The starting design was an antibody Fv modelled against a copper chaperone from Desulfurella. Its heavy chain lay across the target's strands and the loop leading into its cysteine pair, while its light chain covered the adjoining helix and a second loop.

Target sequence: MRVYVSGMSCQHCKIAVEKAFLAIEGVESVNVNLEDAYADVILKSKVEDKKFSDALVDTAYEVVKIEK

Starting design: VH: QVQLVQSGAEVKKPGASVKVSCKASGYSIANSYIHWVRQAPGQGLEWMGYIDARVDHTKYHQNFKDRVTMTRDTSISTAYMELSRLRSDDTAVYYCARIDPDNPDVDGFAYWGQGTTVTVSS VL: DIVMSQSPSSLSASVGDRVTITCKSSQSLDFEDLGVSDLAWYQQKPGKSPKLLIYWASTRLSGVPDRFSGSGSGTDFTLTISSLQPEDFATYYCQQSLSRYTFGQGTKLEIK

Here is the predicted structure of the unmutated complex.
């Protein structure tokens, strides 16, 4: 699945978002593309979309949309 | 070379709206995001929000979210900030600013517009 | 919001002096994965836009003179100017970039 995220402008932003999404139960891997502003997420079990938005709630980042 | 050029000074009455423009040259606005920061006379800097042109998305500071709209027109490389229901304490210099799109390690606002003075008085 | 407190609010100094400006945040700005802190310093002269000097607490932007240095971690940060020049008289702001980009209230550096 592909999670589009606003506010990622730097390498440390990439690491922060990858870490936040990896902490979600059922997420196997995360790879952020800074240029196109998305994270590619591989799931090992079903994960509710809201979990991705919740993971960024206290950050400068926001989930814009999710493509499956 | 990167430049951000803003629209000219505005004088408004309370209750009106103002729309400030920020034209980018030397870079495409479509590949970055633009922050808006204001500074009241004799005061510090206040972050208002950003528009992320890559995903056409905005994030506003809570103090402004009901009154501010940030938009962009990528065909003319221009971002806009509109503030509605103006009050006298909205009198400030309004800046656009951006991070360096060619060096993602620079974690700061490397480029600033010249500022737009907005005066709200009855 | 993360509160950023600068001290002093104003400072008088002479050309050639060493000056130190401090910035405190209400929570840690450390990003341990990279060994940096999400803290920047800006210089602003009257009637001008702010100018970025330092990011990640201690990394000087290309073209910024060597006399400017940043230090600190966690919640306590310092901007040092090792030998003041006439063009350094300005207001200085710290800024956090961890959440919602708050600025310190500023430190005005004046000629004595």
């Amino acid at each position: 699945m592909r999670v589009y995220v606003s506010g990622m402008s730097c390498q440390h932003c990439k690491i922060a978002v990858e870490k936040a999404f990896l902490a979600i139960e059922g997420v196997e891997s995360v790879n952020v593309n800074l240029e196109d502003a998305y994270a590619d997420v591989i799931l090992k079990s079903k994960v509710e979309d809201k979990k991705f938005s919740d993971a960024l709630v206290d950050t400068a980042y926001e989930v814009v949309k999710i493509e499956k | 070379q990167v430049q951000l050029v803003q629209s000219g000074a505005e004088v408004k009455k309370p209750g009106a709206s103002v729309k400030v423009s920020c034209k980018a040259s030397g870079y495409s606005i479509a590949n970055s995001y633009i922050h808006w920061v204001r500074q009241a006379p004799g005061q510090g800097l206040e972050w208002m929000g950003y528009i992320d042109a890559r995903v056409d998305h905005t994030k506003y500071h809570q103090n402004f979210k009901d009154r501010v709209t940030m938009t962009r027109d990528t065909s003319i490389s221009t971002a806009y900030m509109e503030l509605s229901r103006l009050r006298s304490d909205d009198t400030a210099v309004y800046y656009c600013a951006r991070i360096d799109p060619d060096n993602p390690d620079v974690d700061g606002f490397a480029y600033w517009g010249q500022g737009t003075t907005v005066t709200v008085s009855s | 919001d993360i509160v950023m407190s600068q001290s002093p609010s104003s400072l008088s100094a002479s050309v050639g002096d060493r000056v130190t400006i401090t910035c405190k945040s209400s929570q840690s700005l450390d990003f341990e994965d990279l060994g940096v802190s999400d803290l920047a310093w800006y210089q602003q002269k009257p009637g001008k836009s702010p100018k970025l000097l330092i990011y990640w607490a201690s990394t000087r932007l290309s073209g910024v003179p060597d006399r400017f240095s940043g230090s600190g971690s966690g919640t306590d940060f310092t901007l040092t100017i090792s030998s003041l020049q006439p063009e350094d008289f300005a207001t200085y702001y710290c800024q956090q970039s961890l959440s919602r980009y708050t600025f310190g209230q500023g430190t005005k550096l004046e000629i004595k």

Every effect on binding described here, like every structure, was computed rather than measured. Residues are numbered sequentially along each chain.

Heavy-chain CDR-H2 supplied much of the interface, hydrogen bonding to the target's backbone around G7 and M8, covering S6 and V64, and pairing with E62. Light-chain CDR-L1 sat against target H12, I15, A16 and K19, and CDR-L3 reached target D58 and A60. Each candidate was built on and compared with the baseline, the best design up to that point.

The first candidate combined light-chain F31R and D38E, and it came out behind in the prediction. The phenylalanine had covered target H12, I15 and A16, and the aspartate had hydrogen bonded to H12. The new complex could not be placed reliably. A charge on that largely nonpolar patch or an overlong acid beside the histidine could each have been responsible.

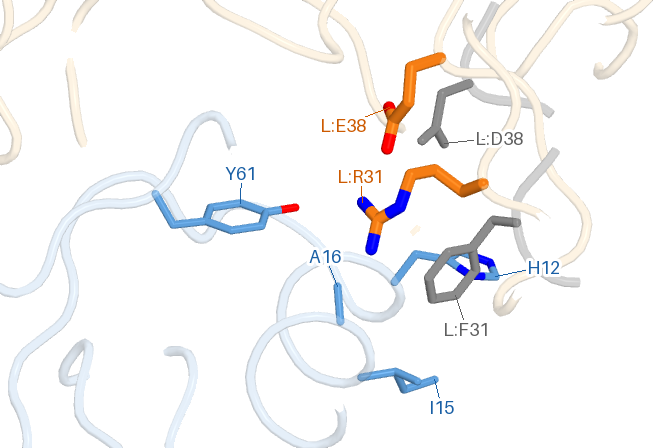
Light-chain F31R and D38E beside target H12, I15, A16 and Y61, with old side chains gray, new ones orange and target residues blue. Only one of the repeated predictions is pictured each time, with dashes for its possible hydrogen bonds; a bond that most other predictions lack is treated as absent in the text.

Heavy-chain K59R left the prediction about level. Arginine kept the lysine's salt bridge to target E62 and its hydrogen bond to the T59 backbone, and added one to the A60 backbone. Meanwhile the light chain lost some contact with target H12 and D58, perhaps offsetting the gain. The lysine stayed.

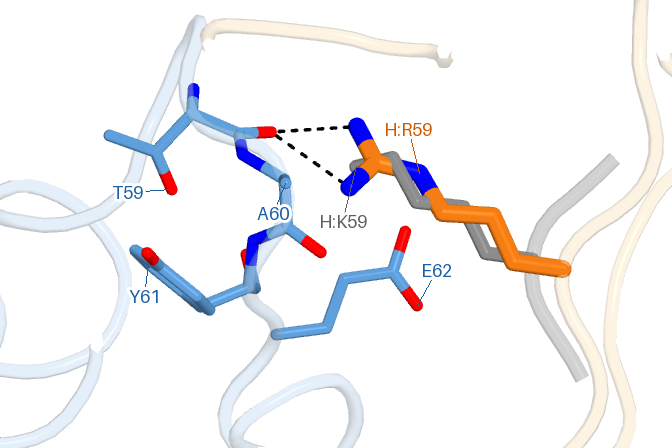
Heavy-chain K59R with target T59, A60, Y61 and E62.

Together, heavy-chain Y33E and H57I were expected to hurt. The tyrosine had rested on target G7 and S9 and bonded to the G7 backbone, while the histidine had lain over target S6 and V64 and bonded to E62. No dependable structure emerged, so the cause remained open, although an isoleucine side chain could not have replaced that bond to E62.

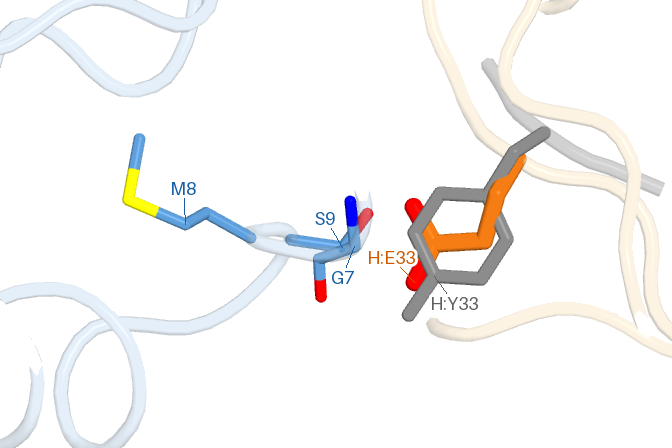
Heavy-chain Y33E with target G7, M8 and S9.

Pairing heavy-chain K59H with light-chain L98V made little predicted difference, and neither was kept. Histidine replaced the salt bridge to target E62 with a hydrogen bond and gave up the contacts with T59 and A60. Valine, like the leucine before it, only grazed target A60. The salt bridge therefore seemed dispensable, at least while another polar contact took its place.

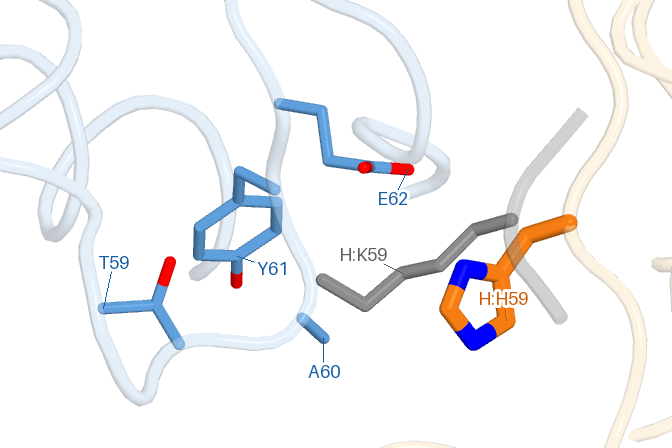
Heavy-chain K59H with target T59, A60, Y61 and E62.

Heavy-chain T58A came out ahead in the prediction and became the baseline. Threonine and alanine both sat at the margin of the interface, scarcely reaching target E62, so the contacts did not explain the improvement.

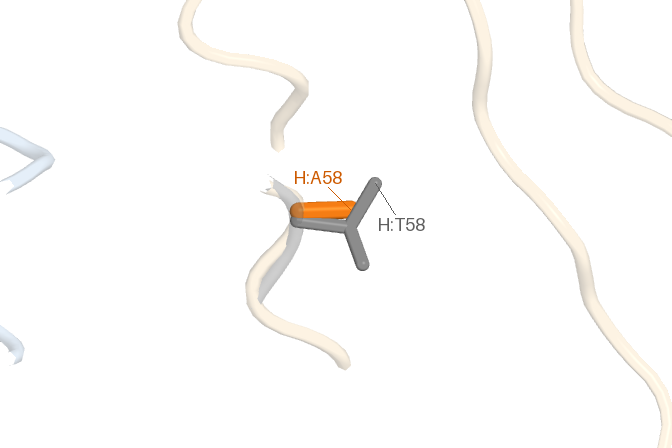
Heavy-chain T58A, with no target residue near enough to be drawn.

Light-chain R100L was expected neither to help nor to hurt. The arginine had only brushed target D58, whereas leucine settled against A60, and heavy-chain H57 gained some packing on target E62. A nonpolar side chain suited the alanine chemically, but the added contact was apparently too little to matter here, and the baseline stood.

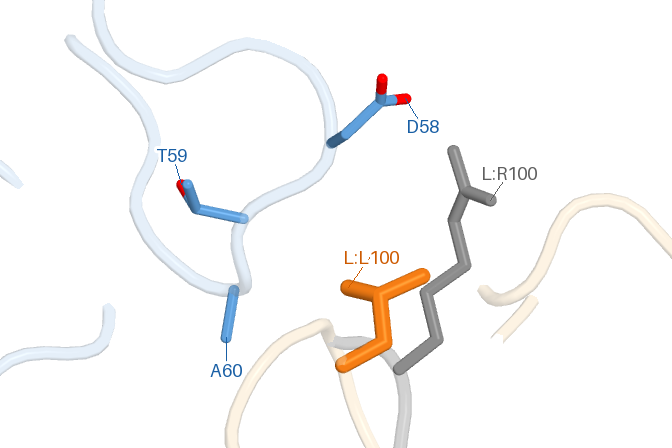
Light-chain R100L with target D58, T59 and A60.

With heavy-chain H57K, the design was expected to be a much weaker binder. Lysine might have seemed a natural partner for target E62, but the histidine had both bonded to that glutamate and covered S6 and V64. The prediction yielded no trustworthy arrangement. One plausible reading was that a flexible, charged chain could not do the packing work of a ring.

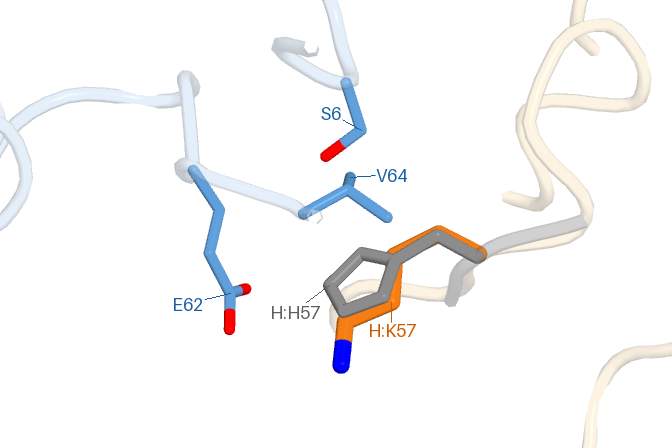
Heavy-chain H57K with target S6, E62 and V64.

The candidate carrying heavy-chain Y33V and light-chain D33E came out far ahead in the prediction, and both substitutions joined the baseline. The tyrosine, by then hydrogen bonded to target S9, gave way to a valine that touched only G7, and heavy-chain Y50 gained a bond to the G7 backbone. On the helix, glutamate preserved the salt bridge to target K19 and the contact with I15, and its longer chain also lay against the lysine. Less bulk over the loop or better reach along the helix may have helped, but neither substitution was tested alone.

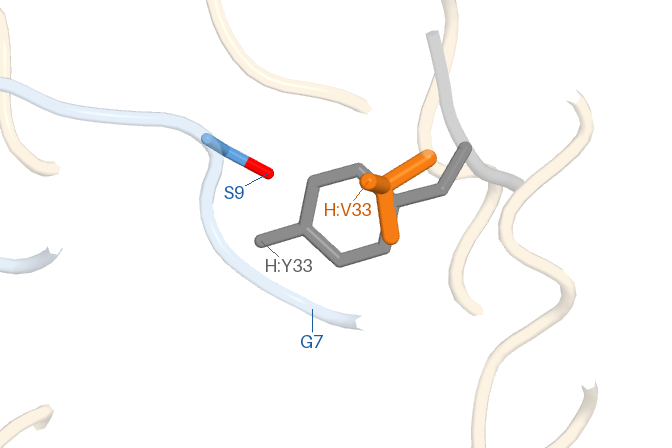
Heavy-chain Y33V with target G7 and S9.

Heavy-chain V33F with H57E fell far behind in the prediction. Phenylalanine spread beyond target G7 to M8 and S9, yet heavy-chain Y50 lost its bonds to the target backbone at S6 and G7. Glutamate retained only the histidine's contact with target V64 and brought a negative charge near E62. Crowding at the loop and charge repulsion were both plausible causes.

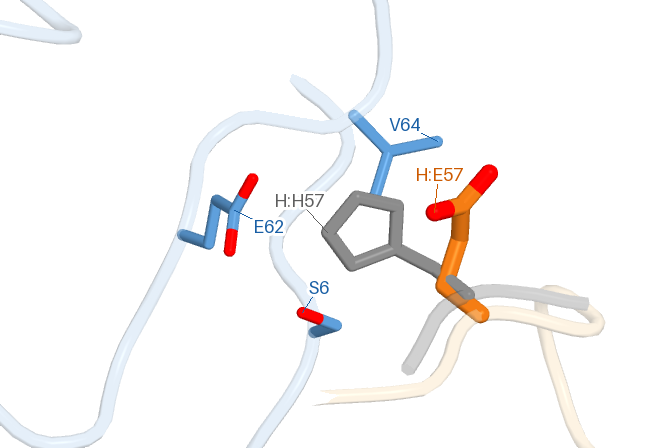
Heavy-chain H57E with target S6, E62 and V64.

The prediction hardly moved for heavy-chain H57Y and I99L, which were not carried forward. Tyrosine reproduced the histidine's role, covering target S6 and V64 and hydrogen bonding to E62. Leucine kept the isoleucine's contact with target S9 and extended it to C10. This suggested that heavy-chain position 57 could accept another ring, provided it carried a polar group.

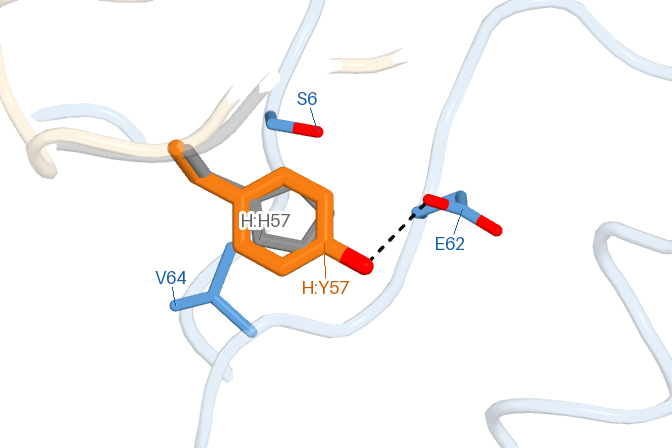
Heavy-chain H57Y with target S6, E62 and V64.

Heavy-chain D52L and light-chain L34E were jointly expected to hurt badly. The aspartate had sat against target S6 and bonded to the G7 backbone, and the original leucine had covered target H12 and I15. The substitutions thus removed a polar backbone partner at one site and put a charge on a greasy contact at the other. Without a reliable model of the complex, either remained a suspect.

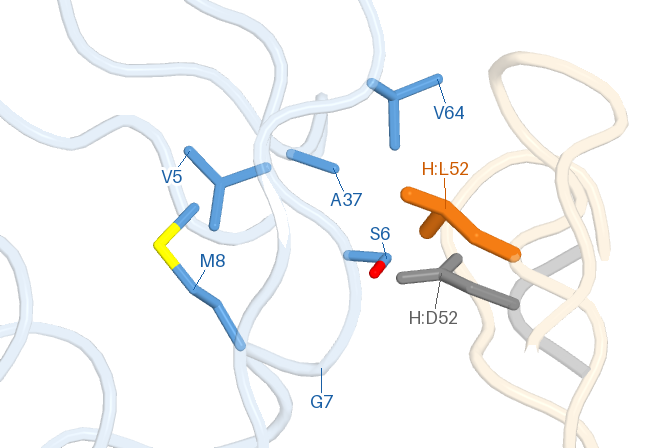
Heavy-chain D52L with target V5, S6, G7, M8, A37 and V64.

A candidate with heavy-chain P104Q and light-chain E33L was predicted to bind about as well as the baseline, which was retained. Where proline had skimmed target S9 to Q11, glutamine made a main-chain hydrogen bond to the Q11 backbone. Leucine lost the salt bridge to target K19 but still lay against it and I15. Packing may have mattered more than charge there, unless the two substitutions compensated for each other.

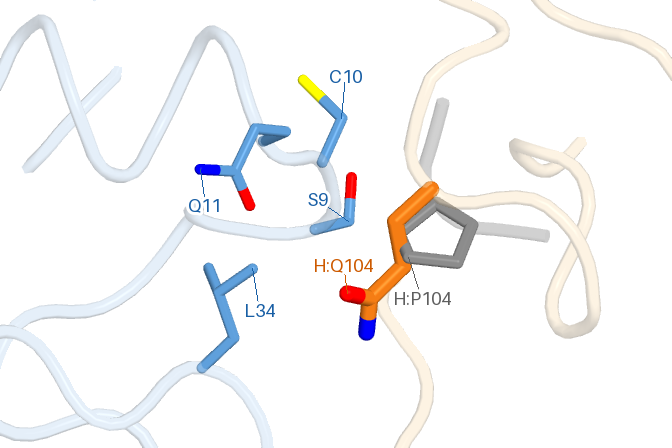
Heavy-chain P104Q with target S9, C10, Q11 and L34.

Combining heavy-chain R54K and H57F gave what was expected to be a weaker binder. Lysine preserved the arginine's bonds to the backbone of target M8 and L34, along with its contact with A37. Phenylalanine covered target S6, E62 and V64 but could not hydrogen bond to the glutamate. Since tyrosine had been tolerated, that missing bond was the likelier cause, though a cost from the lysine could not be excluded.

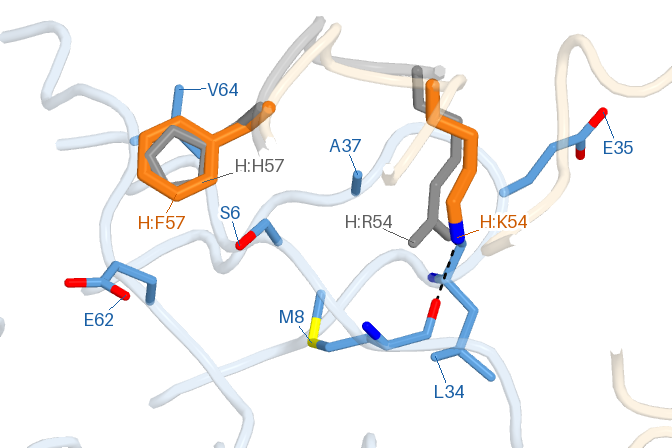
Heavy-chain R54K and H57F with target S6, M8, L34, E35, A37, E62 and V64.

On its own, heavy-chain Y50L came out behind in the prediction. The tyrosine had been a hub, hydrogen bonding to the target's S6 side chain and to the backbone of S6, G7 and A60. Leucine merely touched G7, and heavy-chain H57 switched its bond from target E62 to S6. Losing a network that tied two target segments to the binder probably accounted for the decline.

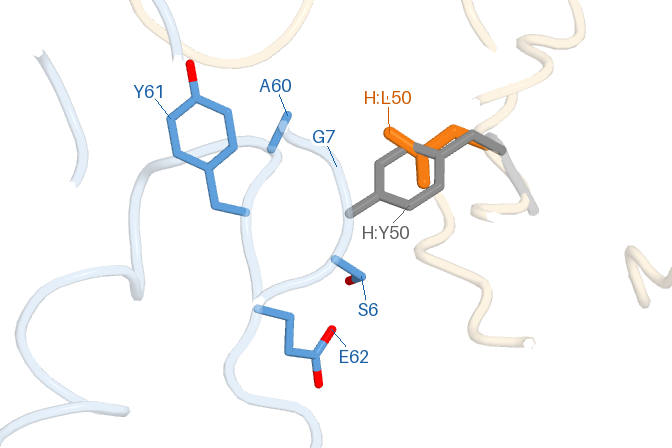
Heavy-chain Y50L with target S6, G7, A60, Y61 and E62.

Heavy-chain I99N together with light-chain R100L was expected to help, and the pair entered the baseline. Asparagine stayed against target S9 and added a hydrogen bond that isoleucine could not make. Leucine replaced the arginine's glancing contacts along target V57 to A60 with packing on A60. Because that leucine had been neutral alone, the bond to the serine was the more likely source of the gain, although the earlier test used a different baseline.

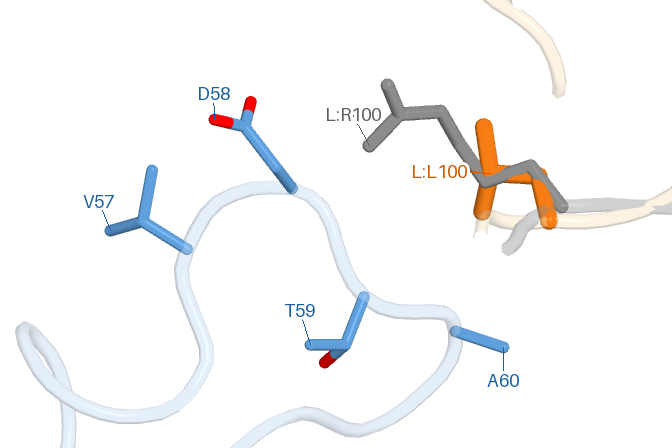
Light-chain R100L with target V57, D58, T59 and A60.

The prediction put heavy-chain Y50F with light-chain F31W far behind. Tryptophan touched the same target residues as its predecessor, H12, I15 and A16. Removing the tyrosine hydroxyl, however, erased that residue's hydrogen bonds, and heavy-chain H57 again let go of target E62. New contacts between heavy-chain N31 and target E35 evidently did not compensate. The resemblance to heavy-chain Y50L pointed to the hydroxyl, though the tryptophan's bulk may have added to the loss.

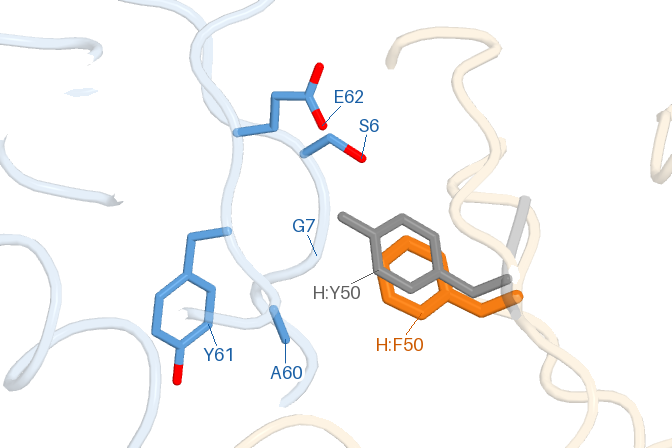
Heavy-chain Y50F with target S6, G7, A60, Y61 and E62.

Light-chain D38P and L100R came out roughly even in the prediction and were not adopted. Proline still touched target H12 but lost the aspartate's hydrogen bond, while heavy-chain D107 and the backbone of light-chain S97 bonded to that histidine instead. The restored arginine lay on target D58 and A60, and light-chain Y101 lost contact with A60. The histidine's replacement partners may have cushioned the change.

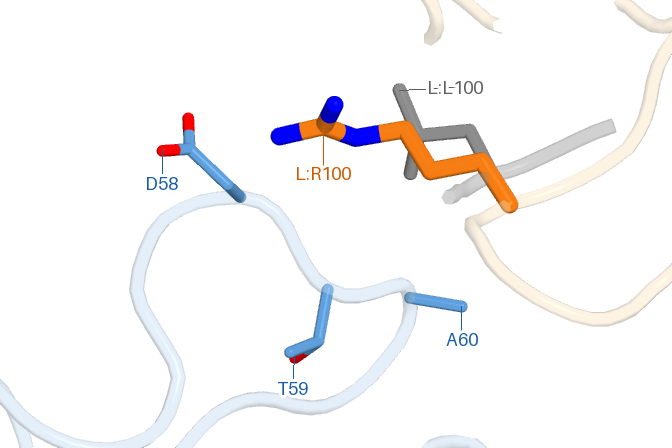
Light-chain L100R with target D58, T59 and A60.

The best design overall carried heavy-chain Y33V, T58A and I99N with light-chain D33E and R100L. It was expected to be a much stronger binder than the start, and its interface was modelled with confidence.

Final design: VH: QVQLVQSGAEVKKPGASVKVSCKASGYSIANSVIHWVRQAPGQGLEWMGYIDARVDHAKYHQNFKDRVTMTRDTSISTAYMELSRLRSDDTAVYYCARNDPDNPDVDGFAYWGQGTTVTVSS VL: DIVMSQSPSSLSASVGDRVTITCKSSQSLDFEELGVSDLAWYQQKPGKSPKLLIYWASTRLSGVPDRFSGSGSGTDFTLTISSLQPEDFATYYCQQSLSLYTFGQGTKLEIK

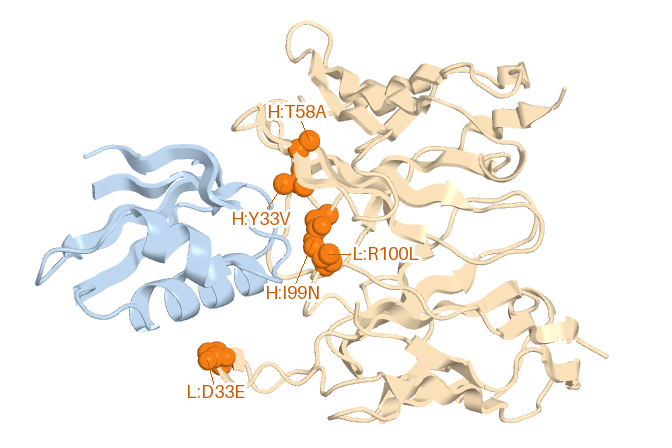
The whole final complex, with the target pale blue, the binder pale orange and side chains that differ from the start as orange spheres.

Taken together, the predictions favored a binder that satisfied the exposed backbone around target S6 to M8, with heavy-chain Y50, D52 and R54 supplying the hydrogen bonds. At heavy-chain position 57 they preferred a ring able to bond to target E62, either histidine or tyrosine, while heavy-chain position 59 accepted lysine, arginine or histidine. Beside target G7 and S9, the favored combinations had a compact valine at heavy-chain 33 and a polar asparagine at heavy-chain 99. Alanine was preferred at heavy-chain 58, for no visible reason.

Along the helix, the favored designs kept nonpolar light-chain F31 and L34 over target H12 and I15, a side chain long enough to lie against target K19 at light-chain 33, and a hydrogen-bond partner for target H12. The clearest things to avoid, each tested alone, were leucine at heavy-chain 50 and lysine at heavy-chain 57. Paired substitutions also argued, less directly, against removing the polar groups at heavy-chain 50, 52 or 57, placing an acid beside target E62, or introducing charge at light-chain 31 or 34.